# Antibody Fv variants against *Salinisphaera* peptide methionine sulfoxide reductase MsrA

Target sequence: MAVATFAMGCFWKPEMIFRRLGGVEDTAVGYAGGHVPNPTYAQVCAGDTGHAEVVQIRFDPERIAYTDLLDVFWQHHDPTTRDRQGWDIGRQYRSAIFTHDDTQLAEARASLDARQAELNKPVVTDIEPLEAFYRAEDYHQRYLEKTGTVCF

Starting Fv, numbered sequentially along each chain: VH: EVQLVESGGGLVQPGGSLRLSCAASGFDIGSAHMNWVRQAPGKGLEWVSYIRAFSSYTYYADSVKGRFTISRDNAKNSLYLQMNSLRAEDTAVYYCARETHVYSGLNISFVLYYWGQGTLVTVSS VL: DIVMTQSPLSLPVTPGEPASISCRSSQSLLDSNGDNLLDWYLQKPGQSPQLLIYLASLRVSGVPDRFSGSGSGTDFTLKISRVEAEDVGVYYCMQSLDPYTFGQGTRLEIK

This is the structural model for those sequences.
């Protein structure tokens, strides 16, 4: 069992996306990359904690590779908009990869180079070691799964 | 079942104020993205304002920015639109709308699926 | 703001005949996932709008298969293969890429 942590804008969509992949065993949404310990959603939304909204993914590396998760990461957000995702503006919505080991760091950097070659705008994704992950409030966990109507 | 019922419309003079209400049932209003959309008589639909789920983040169309305020009261399960400095061009039926998510494969989008029946605001001297 | 332009604005049709409504956006509605953030609504006389088509081409559950959406980027079309009396109303396209902008509406009428 391995773990990956990604920031790609509001964490609701990413959690639902990754949970639908075979080989993903569990997910949690939360905050990472900032300086305020144990932040609340209100503190992060106020914009001075330095945290990004993240999805943390527990996966079986025999069923899905970290590089497969990176492909999904790059395909499901805009990595060229600094401190925003669409009309969600703020550092909490930045593109980032928080790595759990040196292998992930190497693979993430290679994937960024590959993604950059496909784009005419600079990729602004931060790649850095994960220091602390703070789980978000329980009402944020699996929000889309718990609240939405699924259309065909 | 999700229901939205608007109220508080009426006749008001230019420069006046009016507060619209939208009573929600079948879901917690604090847990969904909520919108106001208006339609002037004989005209098309115009998005007015949005409030984010679990948050006080709000967004406004340029035509109403600085004059209208969207809010909600989770204890009353109600959405509000405070309208100040009203103008003749604000005359419309005002709809309350709740977003839901839709998806295709791994792609997820939000749509305005649940609508109230609307309340008429007339701004006239 | 993304400007949405519909044509025609008025569409009289004979029952049983096809109808086609065009919607054009001032910029591409493709999101980073490659989906077109374009929805179609019908407002029947005296009613609130109702969603028919989302993501340019997907029908909401319960919408008849005579309705179909197509297009990509900036140019979109709603087609009704055989218009029925219950299809009367105003059709709106709406972009959801950058808040929300509706087209002007197309009034479909039986002639």
């Amino acid at each position: 069992m391995a773990v990956a942590t990604f920031a790609m804008g509001c964490f609701w969509k990413p959690e639902m996306i990754f949970r639908r992949l075979g080989g993903v065993e569990d997910t949690a949404v939360g905050y990472a990359g900032g300086h305020v310990p144990n932040p609340t959603y209100a503190q992060v939304c106020a914009g001075d904690t330095g945290h990004a909204e993240v999805v943390q993914i527990r996966f079986d590396p025999e069923r899905i590779a970290y590089t497969d998760l990176l492909d999904v990461f790059w395909q499901h957000h805009d990595p060229t908009t600094r401190d925003r995702q669409g009309w969600d503006i703020g550092r909490q919505y930045r593109s980032a990869i928080f790595t759990h080991d040196d292998t992930q760091l190497a693979e993430a950097r290679a994937s960024l180079d590959a993604r950059q070659a496909e784009l005419n705008k600079p990729v602004v994704t931060d790649i850095e070691p994960l220091e602390a992950f703070y789980r978000a409030e329980d009402y944020h966990q699996r929000y889309l799964e718990k609240t939405g109507t699924v259309c065909f | 079942e999700v229901q939205l019922v608007e109220s508080g419309g009426g006749l008001v003079q230019p420069g006046g104020s009016l507060r619209l209400s939208c009573a929600a049932s079948g879901f917690d209003i604090g847990s969904a993205h909520m919108n106001w959309v208006r339609q002037a008589p004989g005209k098309g639909l115009e998005w007015v304002s949005y409030i984010r789920a679990f948050s006080s983040y709000t967004y406004y169309a340029d035509s109403v920015k600085g004059r209208f305020t969207i809010s909600r009261d989770n204890a009353k399960n109600s959405l509000y639109l405070q309208m100040n400095s009203l103008r003749a061009e604000d005359t419309a039926v005002y709809y309350c709308a709740r977003e839901t998510h839709v998806y295709s494969g791994l792609n997820i989008s939000f749509v305005l699926y649940y609508w109230g029946q609307g309340t008429l605001v007339t701004v006239s001297s | 703001d993304i400007v949405m332009t519909q044509s025609p604005l008025s569409l009289p049709v004979t029952p049983g005949e096809p109808a086609s409504i065009s919607c054009r956006s001032s910029q591409s509605l493709l999101d980073s996932n490659g989906d077109n953030l374009l929805d179609w609504y019908l407002q029947k006389p005296g009613q609130s709008p109702q969603l028919l088509i989302y993501l340019a081409s997907l029908r909401v559950s319960g919408v008849p298969d005579r309705f179909s959406g197509s297009g990509s980027g900036t140019d979109f079309t709603l087609k009704i293969s055989r218009v029925e009396a219950e299809d009367v109303g105003v059709y709106y396209c709406m972009q959801s890429l950058d808040p929300y902008t509706f087209g002007q509406g197309t009034r479909l009428e039986i002639k």

All structures and binding effects described here are computed, not measured.

## Variant 1: heavy p.Tyr59Glu + heavy p.His101Tyr

In the starting design, which is the first reference, heavy Tyr59 rests against target Trp87, and heavy His101 contacts target Met16, Leu144, Gly148 and Thr149. With both replaced, computed binding goes down and the reference stands.

The variant has no reliable modelled pose, so its contacts are unknown. Glutamate may be a poor partner for the tryptophan ring, or tyrosine too long for the histidine site.

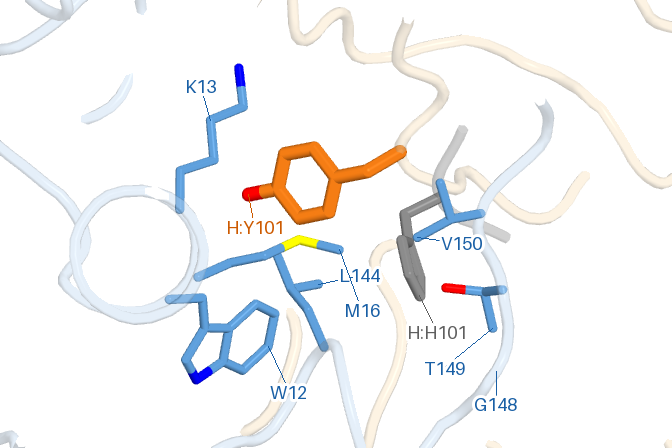
Heavy p.His101Tyr near target Met16, Leu144, Gly148 and Thr149, with the old side chain in gray, the new one in orange and target residues in blue. In every panel, a dashed line is a polar contact in that particular model; the text follows the consensus of the predictions, so the two can differ.

## Variant 2: heavy p.Phe54Lys

Heavy Phe54, in CDR-H2, sits among target Trp12, Tyr41, Tyr139, His140 and Tyr143. Lysine here is predicted to destabilize the complex greatly and is not kept.

No dependable pose emerges, but this lone edit shows that the position matters. A flexible, charged chain probably cannot replace a flat, nonpolar ring in this aromatic pocket.

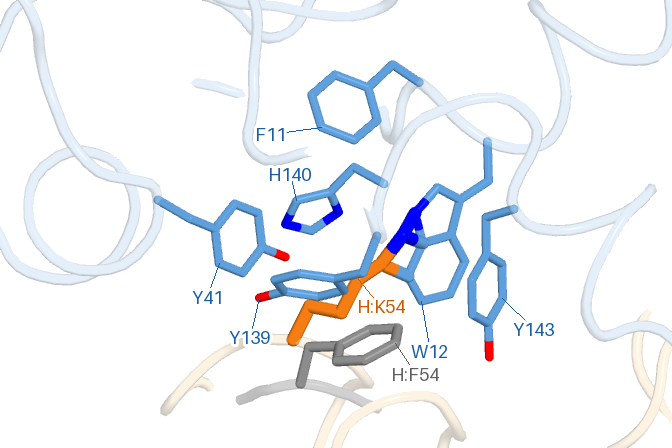
Heavy p.Phe54Lys with target Trp12, Tyr41, Tyr139, His140 and Tyr143.

## Variant 3: heavy p.Ile108Tyr + light p.Asn33His

Heavy Ile108, in CDR-H3, lies against target Lys13, Met16 and Leu144, and its backbone hydrogen-bonds to Lys13. Light Asn33, in CDR-L1, touches target His76. Computed binding falls sharply, and both edits are dropped.

The model cannot place this Fv with confidence. Tyrosine may crowd the space that isoleucine fills, although the histidine could also contribute.

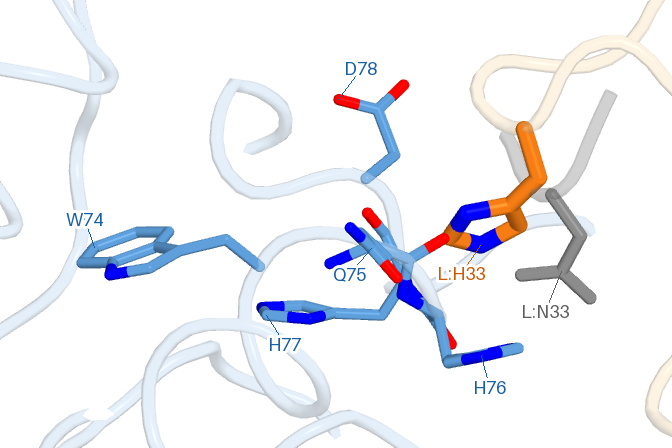
Light p.Asn33His beside target Gln75, His76, His77 and Asp78.

## Variant 4: heavy p.Tyr59Asn + light p.Asn33Leu

These edits replace the heavy-chain ring on target Trp87 and the light-chain amide next to target His76. Together they are predicted to destabilize the complex severely, leaving the reference unchanged.

The binding geometry is uncertain. Asparagine offers the tryptophan less surface, and leucine cannot form side-chain hydrogen bonds with its polar surroundings, so either could be responsible.

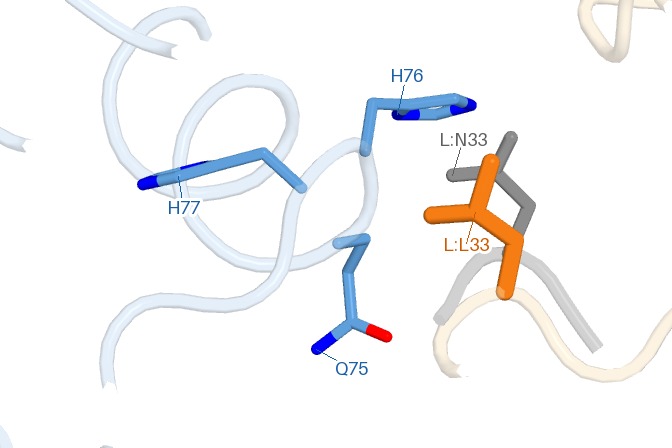
Light p.Asn33Leu alongside target Gln75, His76 and His77.

## Variant 5: heavy p.Tyr103Met

Heavy Tyr103, in CDR-H3, leans on Met16 and Arg20 of a target helix. Computed binding goes up with methionine, and this variant becomes the reference.

Heavy Met103 has the same partners, so the contacts alone do not explain the gain. Its flexible, nonpolar chain may fit the target methionine and the aliphatic stem of the arginine better than a rigid ring does.

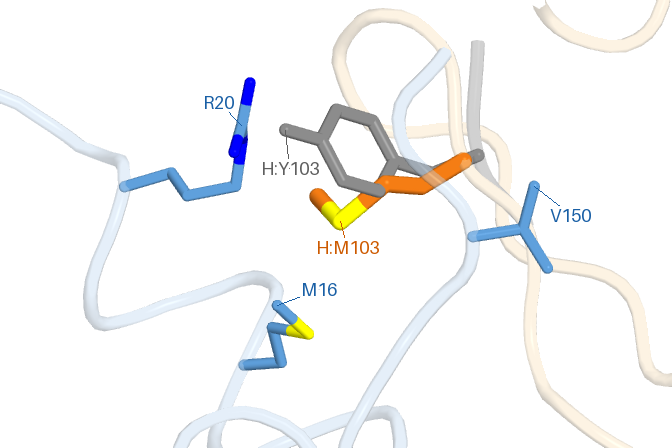
Heavy p.Tyr103Met with target Met16 and Arg20.

## Variant 6: heavy p.Ile108Arg + light p.Asn33Gln

In the new reference, heavy Ile108 contacts target Lys13, Met16 and Ile17. Light Asn33 touches target His76 and hydrogen-bonds to the backbone of His76 and His77. A large drop in computed binding follows, and neither edit is retained.

No trustworthy pose is available. Arginine would bring positive charge into a largely nonpolar site beside target Lys13, a plausible cost, while the longer glutamine might disturb the hydrogen bonds.

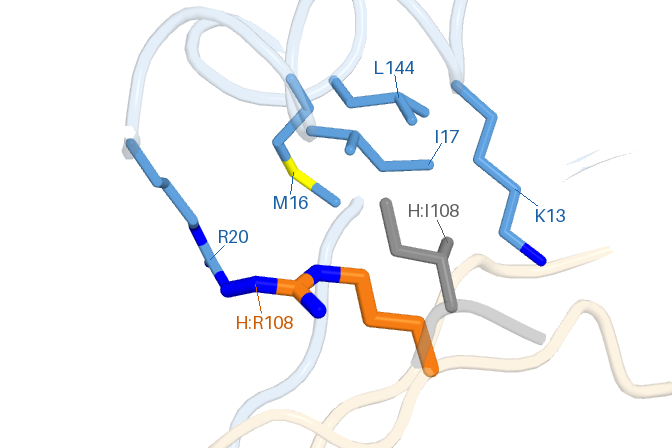
Heavy p.Ile108Arg among target Lys13, Met16, Ile17 and Arg20.

## Variant 7: heavy p.Ile108Glu + heavy p.Phe110Arg

Both original residues touch target Lys13, with heavy Ile108 also reaching Met16 and Ile17, and heavy Phe110 reaching Leu144. The charged pair is predicted to destabilize the complex strongly and is discarded.

The pose is unresolved. Aromatic, basic and acidic replacements of heavy Ile108 all accompany large predicted losses, suggesting a need for a compact hydrophobic side chain, though none is tested alone.

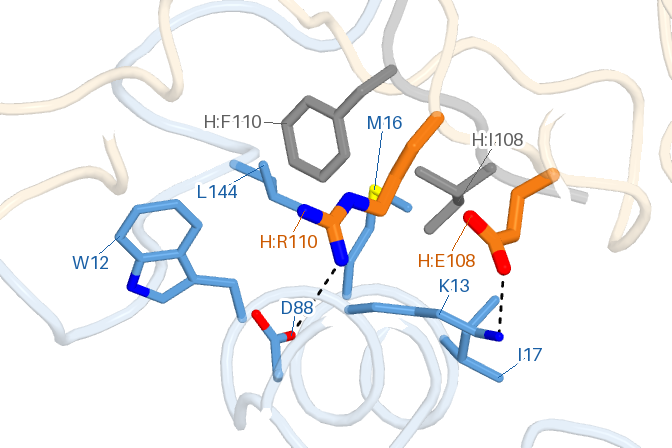
Heavy p.Ile108Glu + heavy p.Phe110Arg near target Trp12, Lys13, Met16, Ile17 and Leu144.

## Variant 8: heavy p.Thr100Ser + light p.Asn33Glu

Heavy Thr100 only grazes target Gly148 and Val150, while light Asn33 hydrogen-bonds to the backbone of target His76 and His77. Computed binding is essentially unchanged, so the reference stays.

Heavy Ser100 contacts target Val150. Light Glu33 forms a salt bridge with target Lys13 and a hydrogen bond to His76. Heavy Val102, light Tyr54 and light Val60 switch from target Phe152 to Cys151. The salt bridge may merely compensate for the lost backbone bonds, or the two edits may offset each other.

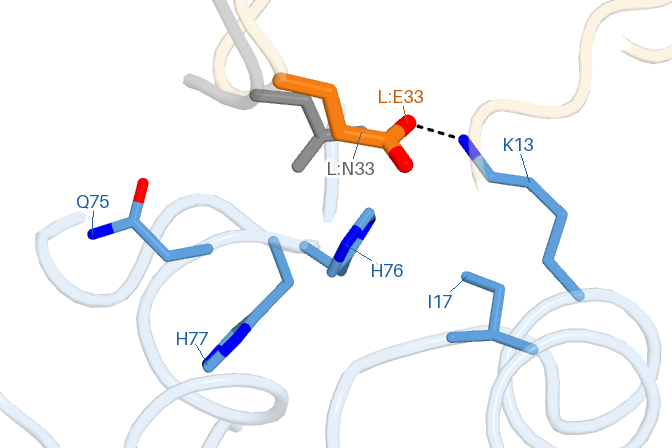
Light p.Asn33Glu with target Lys13, His76 and His77.

## Variant 9: heavy p.Tyr113Phe

Heavy Tyr113 sits against target Val150. Removing its hydroxyl leaves computed binding about level, and the edit is not carried forward.

Phenylalanine keeps the valine contact, while some CDR-L1 hydrogen bonds rearrange elsewhere. The ring appears sufficient for this nonpolar partner.

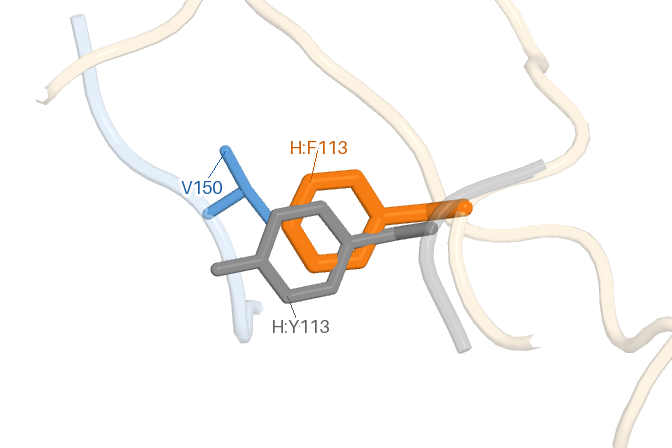
Heavy p.Tyr113Phe next to target Val150.

## Variant 10: heavy p.Arg52Gln + heavy p.Tyr57Phe

Heavy Arg52 forms a salt bridge with target Asp88 and a hydrogen bond to Tyr93. Heavy Tyr57 hydrogen-bonds to the backbone of target Trp87. Computed binding goes down steeply, and the reference is retained.

The variant cannot be positioned reliably. Glutamine lacks the charge for the salt bridge and phenylalanine lacks the hydroxyl, so the loss probably reflects either or both of these polar links.

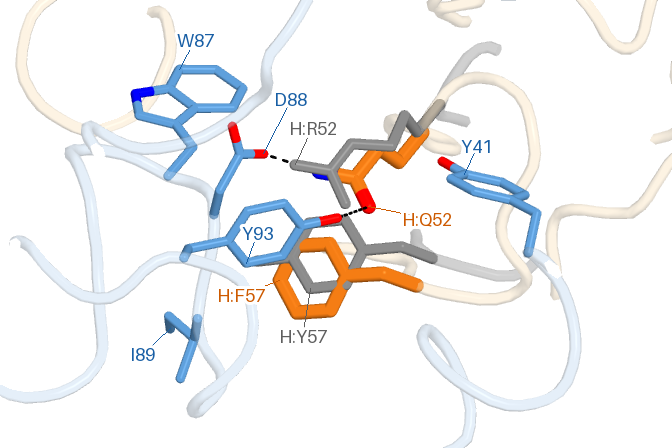
Heavy p.Arg52Gln + heavy p.Tyr57Phe near target Trp87, Asp88 and Tyr93.

## Variant 11: heavy p.His101Thr + light p.Leu97Tyr

Heavy His101 contacts target Met16, Leu144 and Thr149, hydrogen-bonding to the Leu144 backbone and, through its own backbone, to Thr149. The backbone of light Leu97 hydrogen-bonds to target Trp87. This combination is predicted to destabilize the complex and is set aside.

Heavy Thr101 still touches target Leu144 and Thr149 and gains a main-chain bond to Val150, but loses Met16 and the histidine's hydrogen bonds. Light Tyr97 only skims target Lys121. Histidine may offer a useful balance of size and polarity, since variants with either tyrosine or threonine here lose computed binding, each alongside another edit.

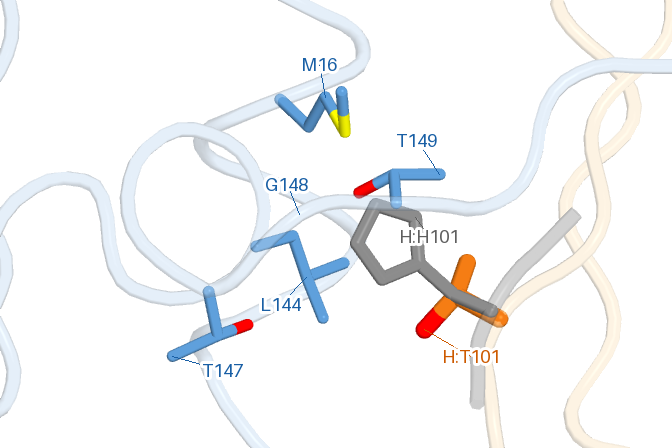
Heavy p.His101Thr with target Met16, Leu144, Gly148 and Thr149.

## Variant 12: heavy p.Ala32Tyr + light p.Asn33Glu

Heavy Ala32, in CDR-H1, makes marginal contact with target Tyr143, and light Asn33 bonds to the backbone of target His76 and His77. The pair is predicted to stabilize the complex, and both edits enter the reference.

Heavy Tyr32 reaches target Thr147, and light Glu33 again pairs with target Lys13 and hydrogen-bonds to His76. Heavy Tyr114 gains target Val150, while contacts from heavy Leu106 to target Leu21 and light Tyr54 to target Phe152 disappear. The larger ring may fill unused space. Variant 8 hints that glutamate is not enough, but its different partner edit prevents assigning credit.

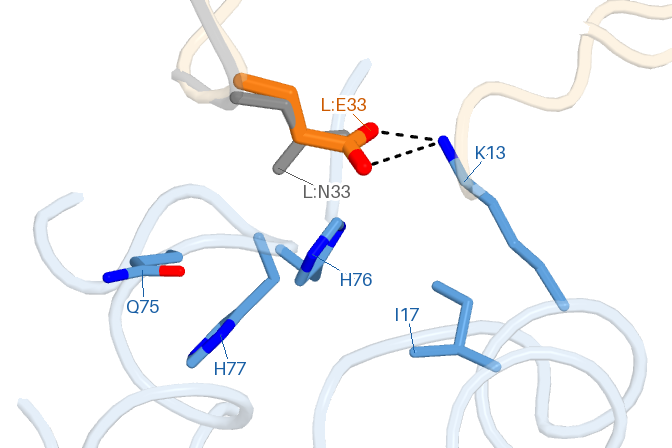
Light p.Asn33Glu beside target Lys13, Gln75, His76 and His77.

## Variant 13: heavy p.Arg52Tyr + heavy p.Phe54Tyr

Heavy Arg52 engages target Asp88 and Tyr93, and heavy Phe54 occupies the aromatic pocket. With tyrosine at both positions, computed binding goes down, and neither is adopted.

Heavy Tyr54 keeps the pocket contacts, whereas heavy Tyr52 only brushes target Asp88 and Tyr93. Hydrogen bonds from heavy Tyr59 and His101 to the target backbone also vanish. The missing salt bridge is a likely cause, consistent with variant 10, although the added hydroxyl in the pocket could also carry a cost.

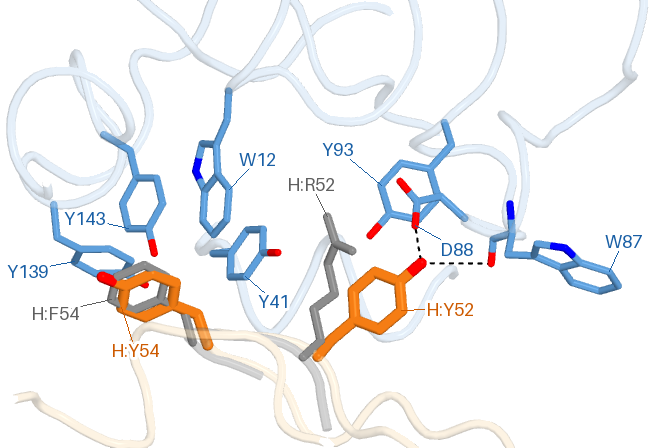
Heavy p.Arg52Tyr + heavy p.Phe54Tyr with target Trp12, Tyr41, Asp88, Tyr93, Tyr139 and Tyr143.

## Variant 14: heavy p.Phe54Asp + heavy p.Tyr114Asn

Heavy Phe54 contacts target Trp12, Tyr41, Tyr139, His140 and Tyr143, and heavy Tyr114 contacts target Val150. These smaller, polar replacements are predicted to destabilize the complex, so the reference holds.

Heavy Asp54 retains only target Tyr41, to which it hydrogen-bonds, and heavy Asn114 has no persistent partner. Heavy Leu106 and Phe110 lose contacts too. New hydrogen bonds from heavy Gly30 and Tyr32 apparently do not make up for the lost nonpolar surface.

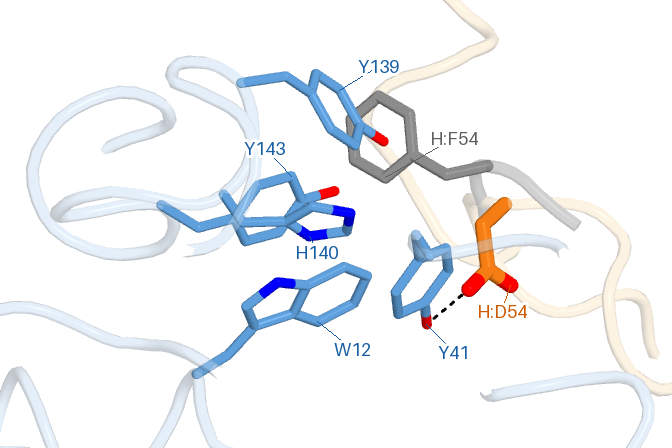
Heavy p.Phe54Asp among target Trp12, Tyr41, Tyr139, His140 and Tyr143.

## Variant 15: light p.Leu97Tyr + light p.Pro99Leu

In CDR-L3, light Leu97 makes faint contact with target Trp87, and light Pro99 rests against it. Computed binding goes up, and both edits are carried forward.

Light Tyr97 remains peripheral, light Leu99 contacts the tryptophan, and the backbone of light Ser96 gains a hydrogen bond to it. Replacing proline may let the loop settle around the ring. Tyrosine also appears in variant 11, where computed binding falls, and neither edit is isolated.

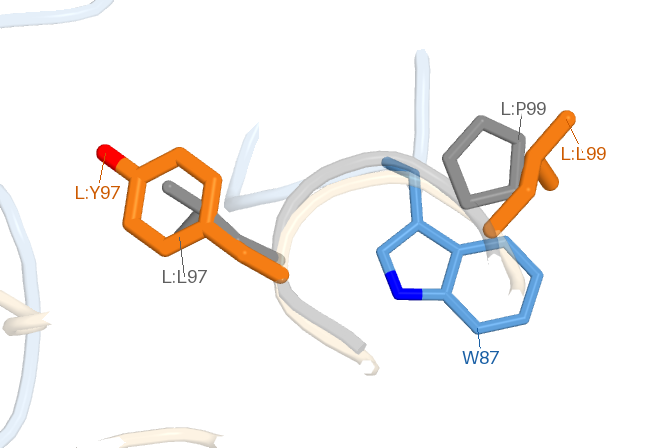
Light p.Leu97Tyr + light p.Pro99Leu around target Trp87.

## Final design and target preferences

Variant 15 is the best design overall, combining heavy p.Ala32Tyr + heavy p.Tyr103Met + light p.Asn33Glu + light p.Leu97Tyr + light p.Pro99Leu. Its computed binding is far above that of the start, and its interface is modelled with confidence.

Final sequence: VH: EVQLVESGGGLVQPGGSLRLSCAASGFDIGSYHMNWVRQAPGKGLEWVSYIRAFSSYTYYADSVKGRFTISRDNAKNSLYLQMNSLRAEDTAVYYCARETHVMSGLNISFVLYYWGQGTLVTVSS VL: DIVMTQSPLSLPVTPGEPASISCRSSQSLLDSEGDNLLDWYLQKPGQSPQLLIYLASLRVSGVPDRFSGSGSGTDFTLKISRVEAEDVGVYYCMQSYDLYTFGQGTRLEIK

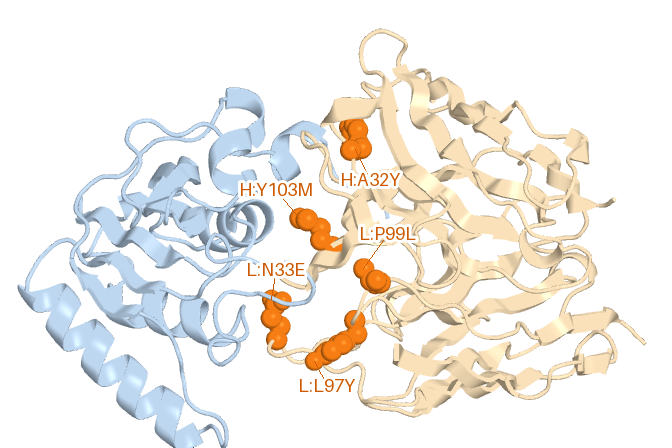
The final complex, with the target in pale blue, the Fv in pale orange and side chains that differ from the start as orange spheres.

The predictions favor an aromatic ring at heavy 54, preferably phenylalanine, in the pocket formed by target Trp12, Tyr41, Tyr139 and Tyr143. They also favor methionine at heavy 103 against target Met16 and Arg20. These preferences have support from single edits.

Combined edits point to hydrophobic heavy Ile108 and Phe110 around target Leu144, heavy His101 along the target backbone from Leu144 to Thr149, and heavy Tyr32 at target Thr147. Target Trp87 is best served in the models by heavy Tyr59 and light Leu99, and target Val150 accepts either ring tested at heavy 113. Charge appears to suit positions with a complementary partner: heavy Arg52 with target Asp88, and light Glu33 with target Lys13.

The predictions argue against charge at heavy 54 and, less directly, against charge at heavy 108 or 110, extra bulk at heavy 108, small polar residues at heavy 59, and loss of the heavy Arg52 salt bridge.